Target, a ribonuclease P protein component from Actinomycetota: MLARENRLRTAEDFRSTMKHGRKATNQHLVIYLNRVDSPHPPRFGFVVAKTVGSAVQRNLVKRRSRAAIRERLSSFQTGDSLVLRALPGLPGLSWNEFLEELDQSLAKLAVSEIR

Starting nanobody (VHH): QVQLQESGGGLVQPGGSLRLSCAASGFTDKYAPSYWVRQAPEKGLEWVSTIGGKRGSTYYKDSVKGRFTVSRDNAKNTLYLQMNSLKPEDAAQYYCARIQRSPDGTKRTIYRGQGTQVTVSS

The predicted pose of the binder on its target:
């Protein structure tokens, strides 16, 4: 479960993160990361449109995403905003396949920062 | 001051094995995420493997699963990549990368070493 302080709240925060953030696209998810000089703790949001699946499937994706991000909080810093956007097919992945796509995307973003 | 130094690259035949090492110094969080990435000529950096967290969970790119194993020795501050059944498409400059956080946790930087070359040819 992500703490309250680590949750994106407003539609504008989601829009801003997706508009200004760096993007890493994988087969079944997209990660947006916006890193600004701000005192807020890292914040995370999840976009799971109805086209991704049934209500049960969408809830599964949200629960998995929150659990995976919670275990990876050390990868983020104050002023980070991240959105994970689910793509069709994501609910059908195994837990390990899901983590693989997430970690690949996070690694791409991390590596791009040393440029 | 942090440093990463990769070693263990070389020339092998297809099907061969190599073990890469990454010696780390100056890092303060022994459980911070660490990565192996590679770059072939005229291509971008490609993620290969991740190890992170207190449990040391590992993740791999599909094309290397079952052939590559990432591990770490926290006492030696060293990250390893065991590469078995090497293929010509695995030839690349291999880098380790690791996150360093500021003491107050408000900033982070990712560092990489200079890399080590892996060449696979008959």
């Amino acid at each position: 479960m992500l703490a309250r302080e680590n949750r994106l709240r407003t539609a504008e925060d989601f829009r801003s993160t997706m508009k200004h953030g760096r993007k890493a696209t994988n087969q079944h998810l997209v990660i947006y990361l916006n890193r600004v000089d701000s005192p807020h703790p890292p914040r995370f949001g999840f976009v799971v449109a109805k086209t991704v699946g049934s209500a049960v499937q969408r809830n599964l994706v949200k629960r998995r995403s929150r659990a995976a991000i919670r275990e990876r909080l050390s990868s983020f810093q104050t002023g980070d905003s991240l959105v994970l956007r689910a793509l069709p097919g994501l609910p059908g992945l195994s837990w390990n396949e899901f983590l693989e796509e997430l970690d690949q995307s996070l690694a791409k973003l991390a590596v791009s920062e040393i440029r | 001051q942090v440093q990463l130094q990769e070693s263990g690259g070389g020339l092998v035949q297809p099907g061969g094995s190599l073990r890469l090492s990454c010696a780390a110094s100056g890092f303060t969080d022994k459980y911070a995420p660490s990565y192996w990435v590679r770059q072939a000529p005229e291509k971008g950096l490609e993620w290969v493997s991740t190890i992170g967290g207190k449990r040391g969970s590992t993740y791999y790119k599909d094309s290397v699963k079952g052939r590559f194993t990432v591990s770490r020795d926290n006492a030696k501050n060293t990250l390893y990549l065991q590469m078995n059944s090497l293929k010509p498409e695995d030839a690349a400059q291999y880098y380790c990368a690791r996150i360093q956080r500021s003491p107050d946790g408000t900033k982070r930087t990712i560092y990489r070493g200079q890399g080590t070359q892996v060449t696979v040819s008959s």

The site combines helical target residues, including S74, S75 and a face running from E100 to E113, with the F76–T78 loop, D37 and I114. The nanobody's framework covers the hydrophobic part of the helical face, while CDR3 lies along the loop.

All structures and binding effects described here are computed, and none is measured. Numbering is sequential along each chain and follows no antibody scheme. Every mutation is in the binder and is made on the current lead, the best design up to that point.

## Trial 1: R55K, T106S and R108E

Binder R55 grazes target E71, and binder T106 rests on target T78. Binder R108 hydrogen-bonds with target S75 and Q77 and forms a salt bridge with target E113, close to the target's like-charged R35. The predicted effect of the three mutations is a looser hold. The variant has no reliably modelled pose. Glutamate may be repelled by E113, but its share cannot be separated from the others.

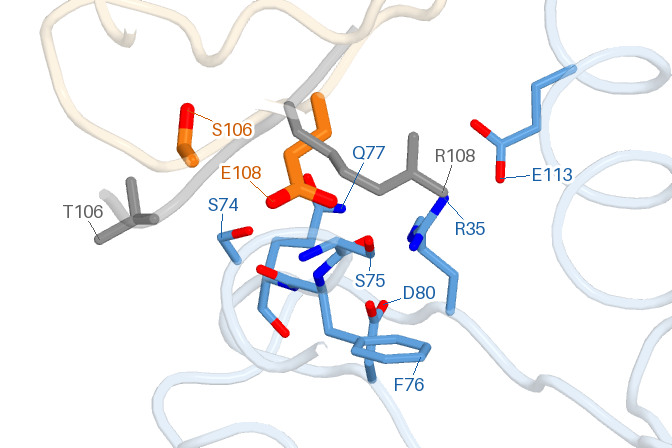
R108E and T106S are overlaid on the earlier pose near target R35, S75, Q77 and E113, with old side chains gray, new ones orange and target residues blue. In every panel, a dashed line is a polar contact in that particular model; only those that persist from model to model count as bonds in the text.

## Trial 2: P33E

P33, in CDR1, makes only marginal contact with target S74 and S75. The P33E variant's predicted engagement with the target fades. Its placement is too uncertain to assign contacts. Losing proline's backbone constraint, or bringing an unpaired charge to the interface, could be responsible.

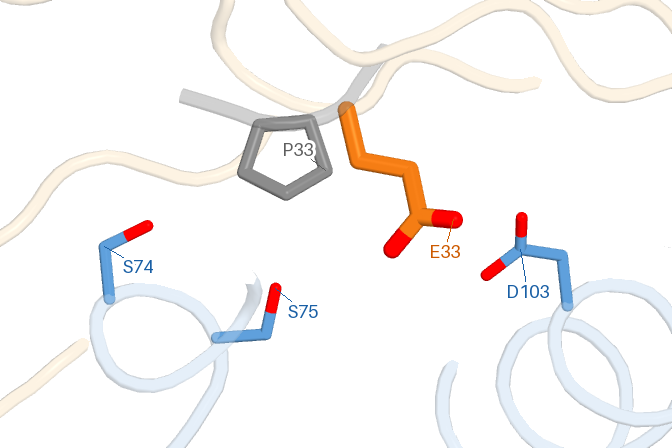
P33E is shown with target S74, S75 and D103.

## Trial 3: P33I, R55G and T106S

Binder P33 and R55 lightly touch the target's serine pair and E71, respectively, and binder T106 lies against target T78. If these mutations go ahead, the current lead is expected to remain the better binder. No dependable pose emerges. Removing a proline and adding a glycine may make the loops more flexible, although no single mutation is isolated.

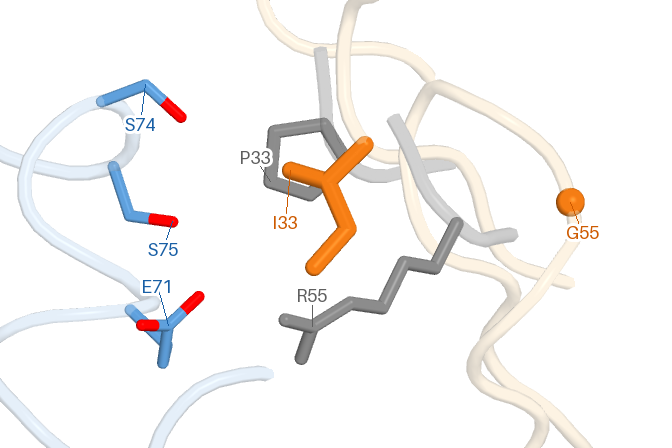
P33I and R55G are laid onto the earlier pose beside target E71, S74 and S75.

## Trial 4: Y111V

Binder Y111, in CDR3, has no persistent contact with the target. Y111V is predicted to improve binding, and the variant becomes the current lead. The valine has no stable target partner either, so the contacts do not explain the gain. An indirect effect on the shape of CDR3 is possible.

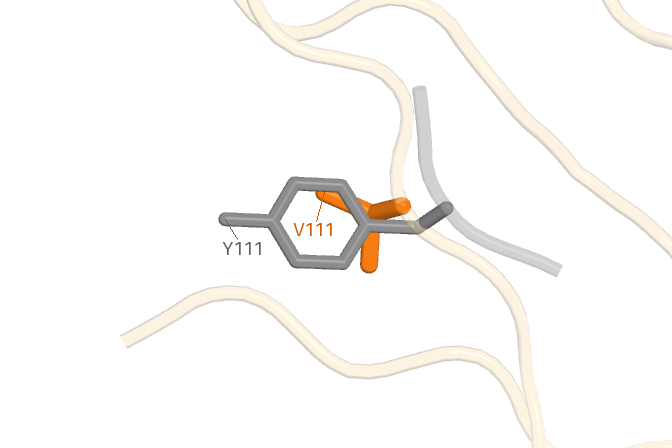
Y111V is shown with no target residue near enough to draw.

## Trial 5: P33E, R101K and T106S

Binder P33 skims target S74 and S75, binder R101 hydrogen-bonds to the target backbone at S74 and F76, and binder T106 now pairs backbone to backbone with target T78. In predicted binding, the variant falls far short of the current lead. Its pose is unresolved. Lysine may be unable to bridge backbone carbonyls as arginine's broad guanidinium group does, but the accompanying mutations may also contribute.

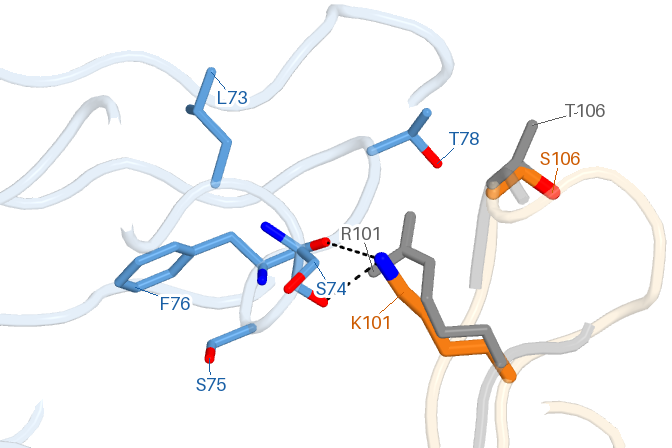
R101K and T106S appear with target S74, S75, F76 and T78.

## Trial 6: Y59F

Y59, in CDR2, lies against target E100 and D103 and hydrogen-bonds to the latter. With Y59F, the computed hold is neither tighter nor looser, and the current lead stands. Phenylalanine loses the hydrogen bond but retains the packing and reaches target L99, while binder R108 gains contact with target F76. The added packing may offset the lost bond.

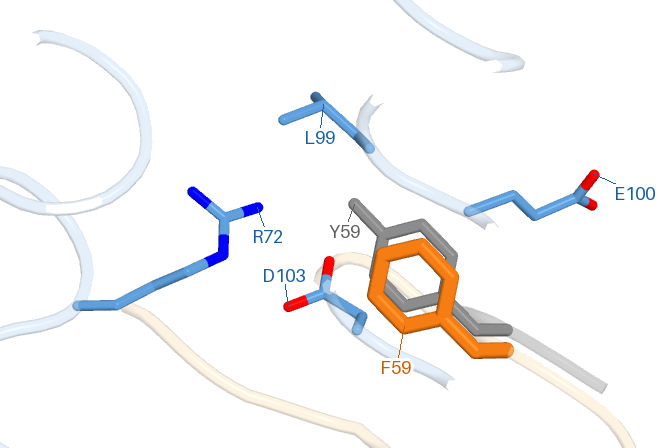
Y59F is shown among target R72, L99, E100 and D103.

## Trial 7: T50R, R55G and R101Y

In CDR2, T50 just reaches target A107 and R55 has no lasting partner, while binder R101 holds the target backbone at S74 and F76. The variant's modelled engagement fades sharply, and it cannot be placed with confidence. Tyrosine probably cannot reproduce the arginine's hydrogen bonds, and a long charged residue at position 50 may crowd the helix. The trial does not distinguish these explanations.

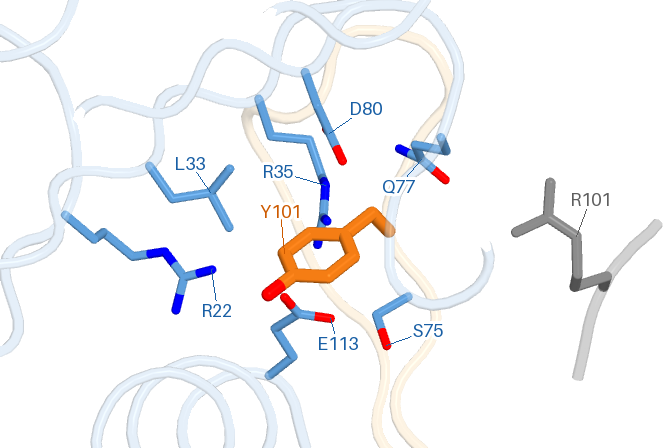
R101Y is superimposed on the earlier pose with target R35, S75, Q77 and E113.

## Trial 8: P33E

P33E is now made on the lead carrying Y111V, where the proline still only brushes target S74 and S75. Should it go ahead, the current lead is predicted to stay the better binder. The glutamate hydrogen-bonds to target S75, which in this setting apparently does not repay the cost of desolvating a carboxylate or giving up proline.

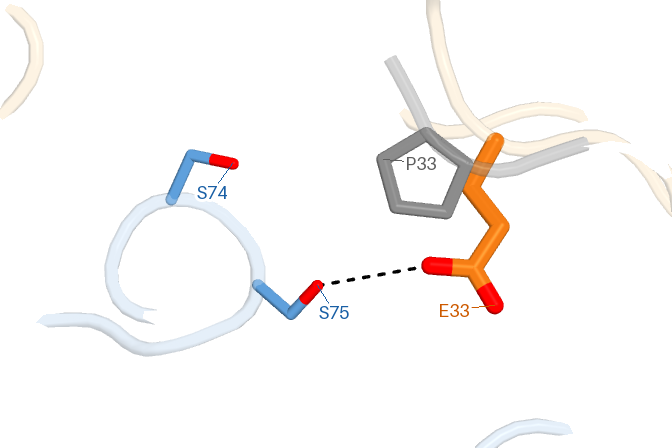
P33E appears next to target S74 and S75.

## Trial 9: P33E, G52R and Y59F

Binder P33 sits at the edge of the target's serine pair, binder G52 has no consistent contact, and binder Y59 touches target E100 and hydrogen-bonds to target D103. Together the mutations are predicted to improve binding, and all three are carried forward.

Binder E33 hydrogen-bonds to target S75, and binder F59 rests on target D103. The new R52 forms a salt bridge with D103 and lies against target R72 despite their like charges, as flat guanidinium groups can. Since neither P33E nor Y59F helps alone, the gain probably involves R52, either by itself or in cooperation with them.

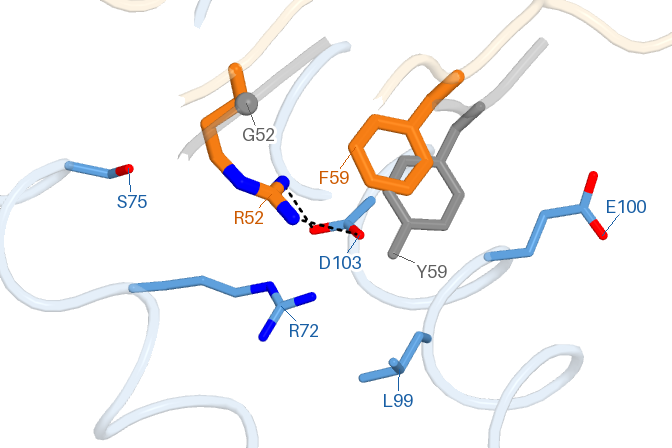
Y59F and G52R are shown with target R72, S75, E100 and D103.

## Trial 10: E33H, F59H and R108Y

Binder E33 bonds to target S75, binder F59 covers target D103, and binder R108 links target S75, Q77 and E113. The variant's computed binding greatly underperforms that of the current lead. No trustworthy pose is available. With contacts altered in all three CDRs, the loss cannot be assigned to one position.

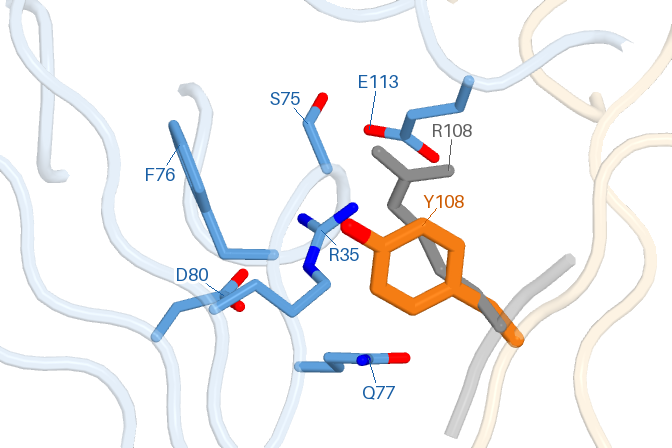
R108Y is overlaid on the earlier pose near target R35, S75, Q77 and E113.

## Trial 11: R108V

Binder R108 runs along target Q77, hydrogen-bonds to the backbone of target S75 and pairs with target E113. The predicted effect of R108V alone is a much looser hold. The new contacts cannot be modelled reliably. Valine is short and branches next to the backbone, so it may fail to reach along the target loop or may distort CDR3.

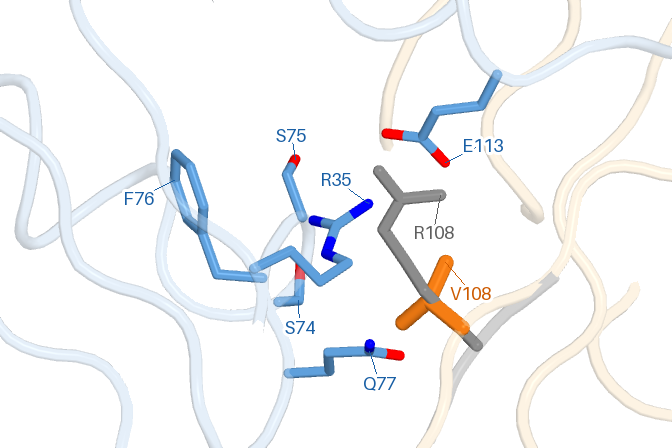
R108V is laid onto the earlier pose beside target S75, F76, Q77 and E113.

## Trial 12: E33H, Y35W and F59R

Binder E33, Y35 and F59 contact target S75, A110 and D103, respectively. The variant's engagement is expected to fade markedly, and its position on the target is uncertain. Tryptophan may be too bulky against the helix, and arginine at position 59 would add positive charge near target R72, but neither idea is tested separately here.

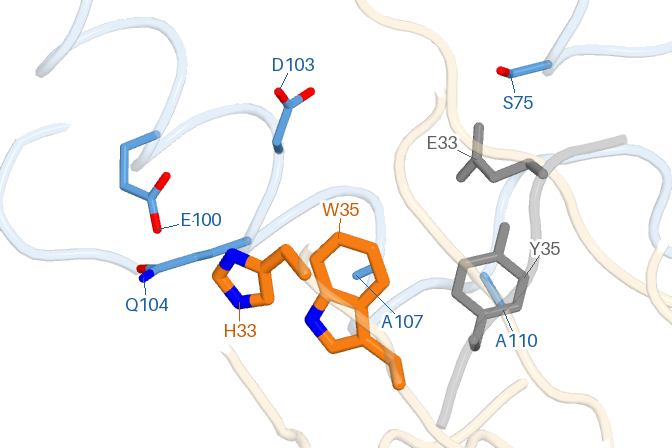
Y35W and E33H appear with target S75, D103, A107 and A110.

## Trial 13: F59Y

Binder F59 sits against target D103, and F59Y restores the original hydroxyl. The reversion is predicted to impair binding, even though tyrosine hydrogen-bonds to target R72 and D103 and touches target E100. The two rings perform about equally in trial 6, so the preference seems to depend on context. The hydroxyl may now compete with binder R52 around D103.

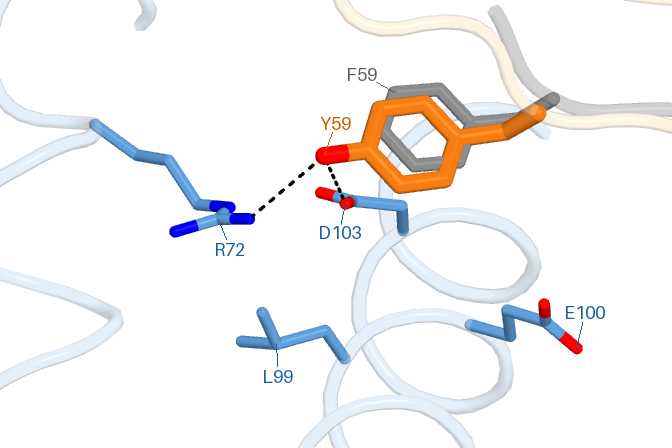
F59Y is shown among target R72, L99, E100 and D103.

## Trial 14: R52S, F59Q and R101L

Binder R52 and F59 converge on target D103, and binder R101 bonds to the target backbone at S74 and F76. The variant's predicted binding lags far behind that of the current lead, with no well-defined pose. Serine cannot form a salt bridge and leucine's side chain cannot donate hydrogen bonds, so several anchors are probably lost together.

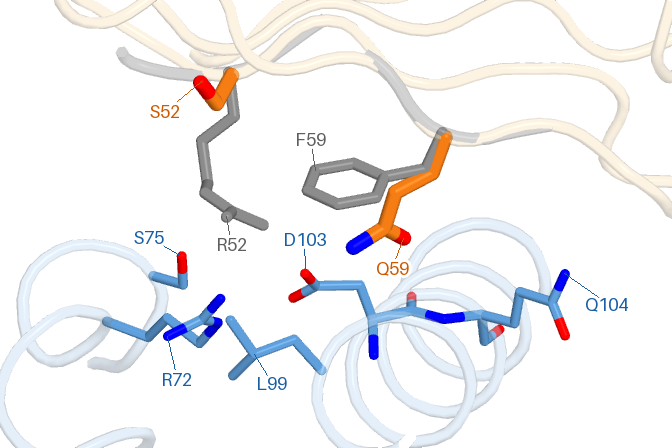
F59Q and R52S are superimposed on the earlier pose near target R72, L99, D103 and Q104.

## Trial 15: Y35F

Y35, in CDR1, rests on target A110. In predicted binding, the Y35F variant outperforms the current lead, and it takes that place. Phenylalanine keeps the same contact, so no new interaction accounts for the gain. A plausible reason is that a plain ring suits alanine's methyl group and avoids partly burying a hydroxyl.

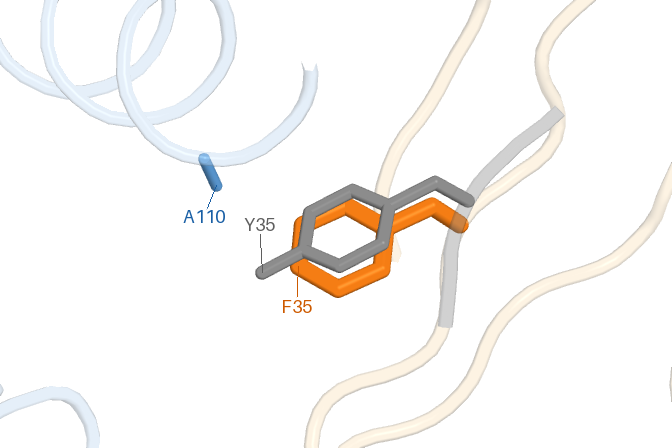
Y35F appears beside target A110.

## Trial 16: F59K

The ring of binder F59 lies on target D103, in an acidic stretch of helix. With F59K, the modelled hold is far looser. Lysine forms a salt bridge with target E100, but the nanobody adopts a different pose. The ring's flat surface probably helps to seat the binder in a way that a complementary charge cannot.

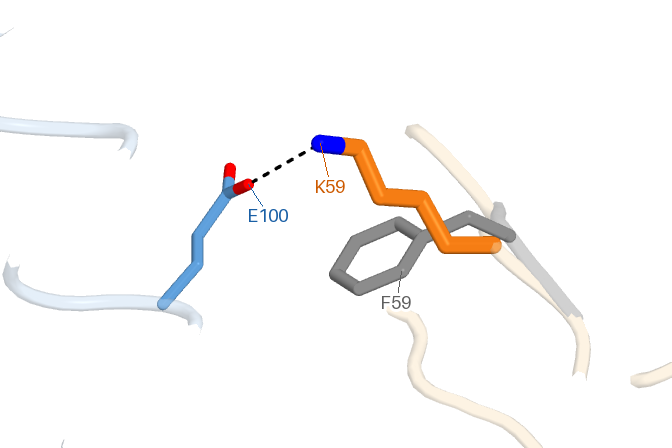
F59K is shown with target E100, with the old binder laid onto the new pose.

## Trial 17: R108L

Binder R108 hydrogen-bonds with target S75 and Q77 and pairs with target E113, close to target R35. The R108L variant's predicted engagement remains about steady, so arginine is retained. Leucine preserves the backbone hydrogen bond to Q77 and settles against target S75 and F76. That packing, with relief from repulsion by R35, may balance the lost polar contacts. The contrast with valine suggests that reach and shape matter more here than charge.

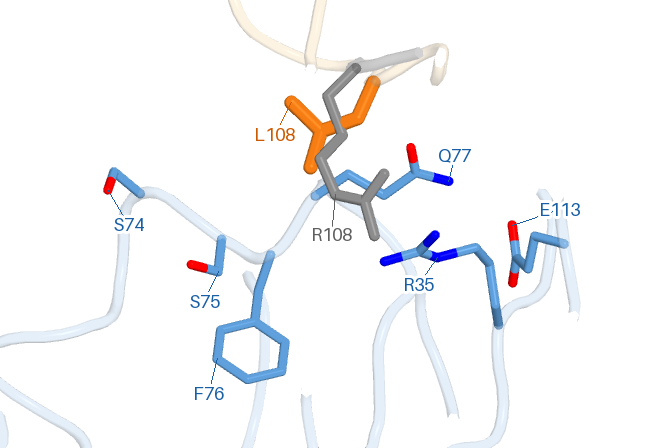
R108L appears with target R35, S75, F76, Q77 and E113.

## Trial 18: R52I

Binder R52 lies against target R72 and forms a salt bridge with target D103. If R52I goes ahead, the current lead is expected to be by far the better binder. Isoleucine still touches R72 but offers nothing to D103, which suggests that the salt bridge is a major part of the arginine's contribution.

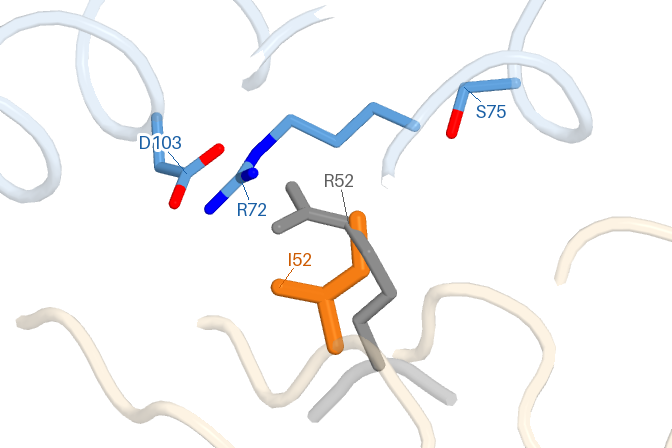
R52I is shown with target R72, S75 and D103.

## Final design

The best design is the lead from trial 15, which carries P33E, Y35F, G52R, Y59F and Y111V. It is predicted to bind far better than the starting nanobody, and its interface is modelled with moderate confidence.

Final sequence: QVQLQESGGGLVQPGGSLRLSCAASGFTDKYAESFWVRQAPEKGLEWVSTIRGKRGSTFYKDSVKGRFTVSRDNAKNTLYLQMNSLKPEDAAQYYCARIQRSPDGTKRTIVRGQGTQVTVSS

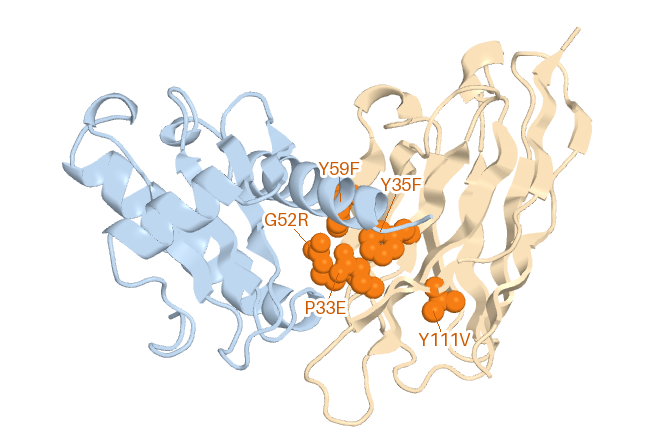
The whole final complex is shown with the target pale blue, the binder pale orange and side chains that differ from the start as orange spheres.

## What the predictions favor

Along the target's helical face, the predictions favor a binder with arginine at position 52 to pair with target D103, and phenylalanines at 59 and 35 to cover target D103 and A110. Binder L45, W47 and I110 supply further hydrophobic contact, and binder K65 and K107 pair with target E100 and D37, although none of these five is varied.

Along the target's S74–T78 segment, the favored binder makes hydrogen bonds involving backbone atoms through R101, T106 and position 108. Every variant that replaces R101 fares far worse, though always with other mutations present. Position 108 accepts arginine or leucine. Glutamate at 33 is favored only in combination with R52 and F59, and valine at binder position 111 helps without a stable target contact.

The predictions argue against valine at 108, isoleucine at 52, lysine at 59, and a return to tyrosine at 59 once E33 and R52 are present. They do not reward an added hydrogen bond or salt bridge in itself, and appear to favor one only where it fits the surrounding packing and charges.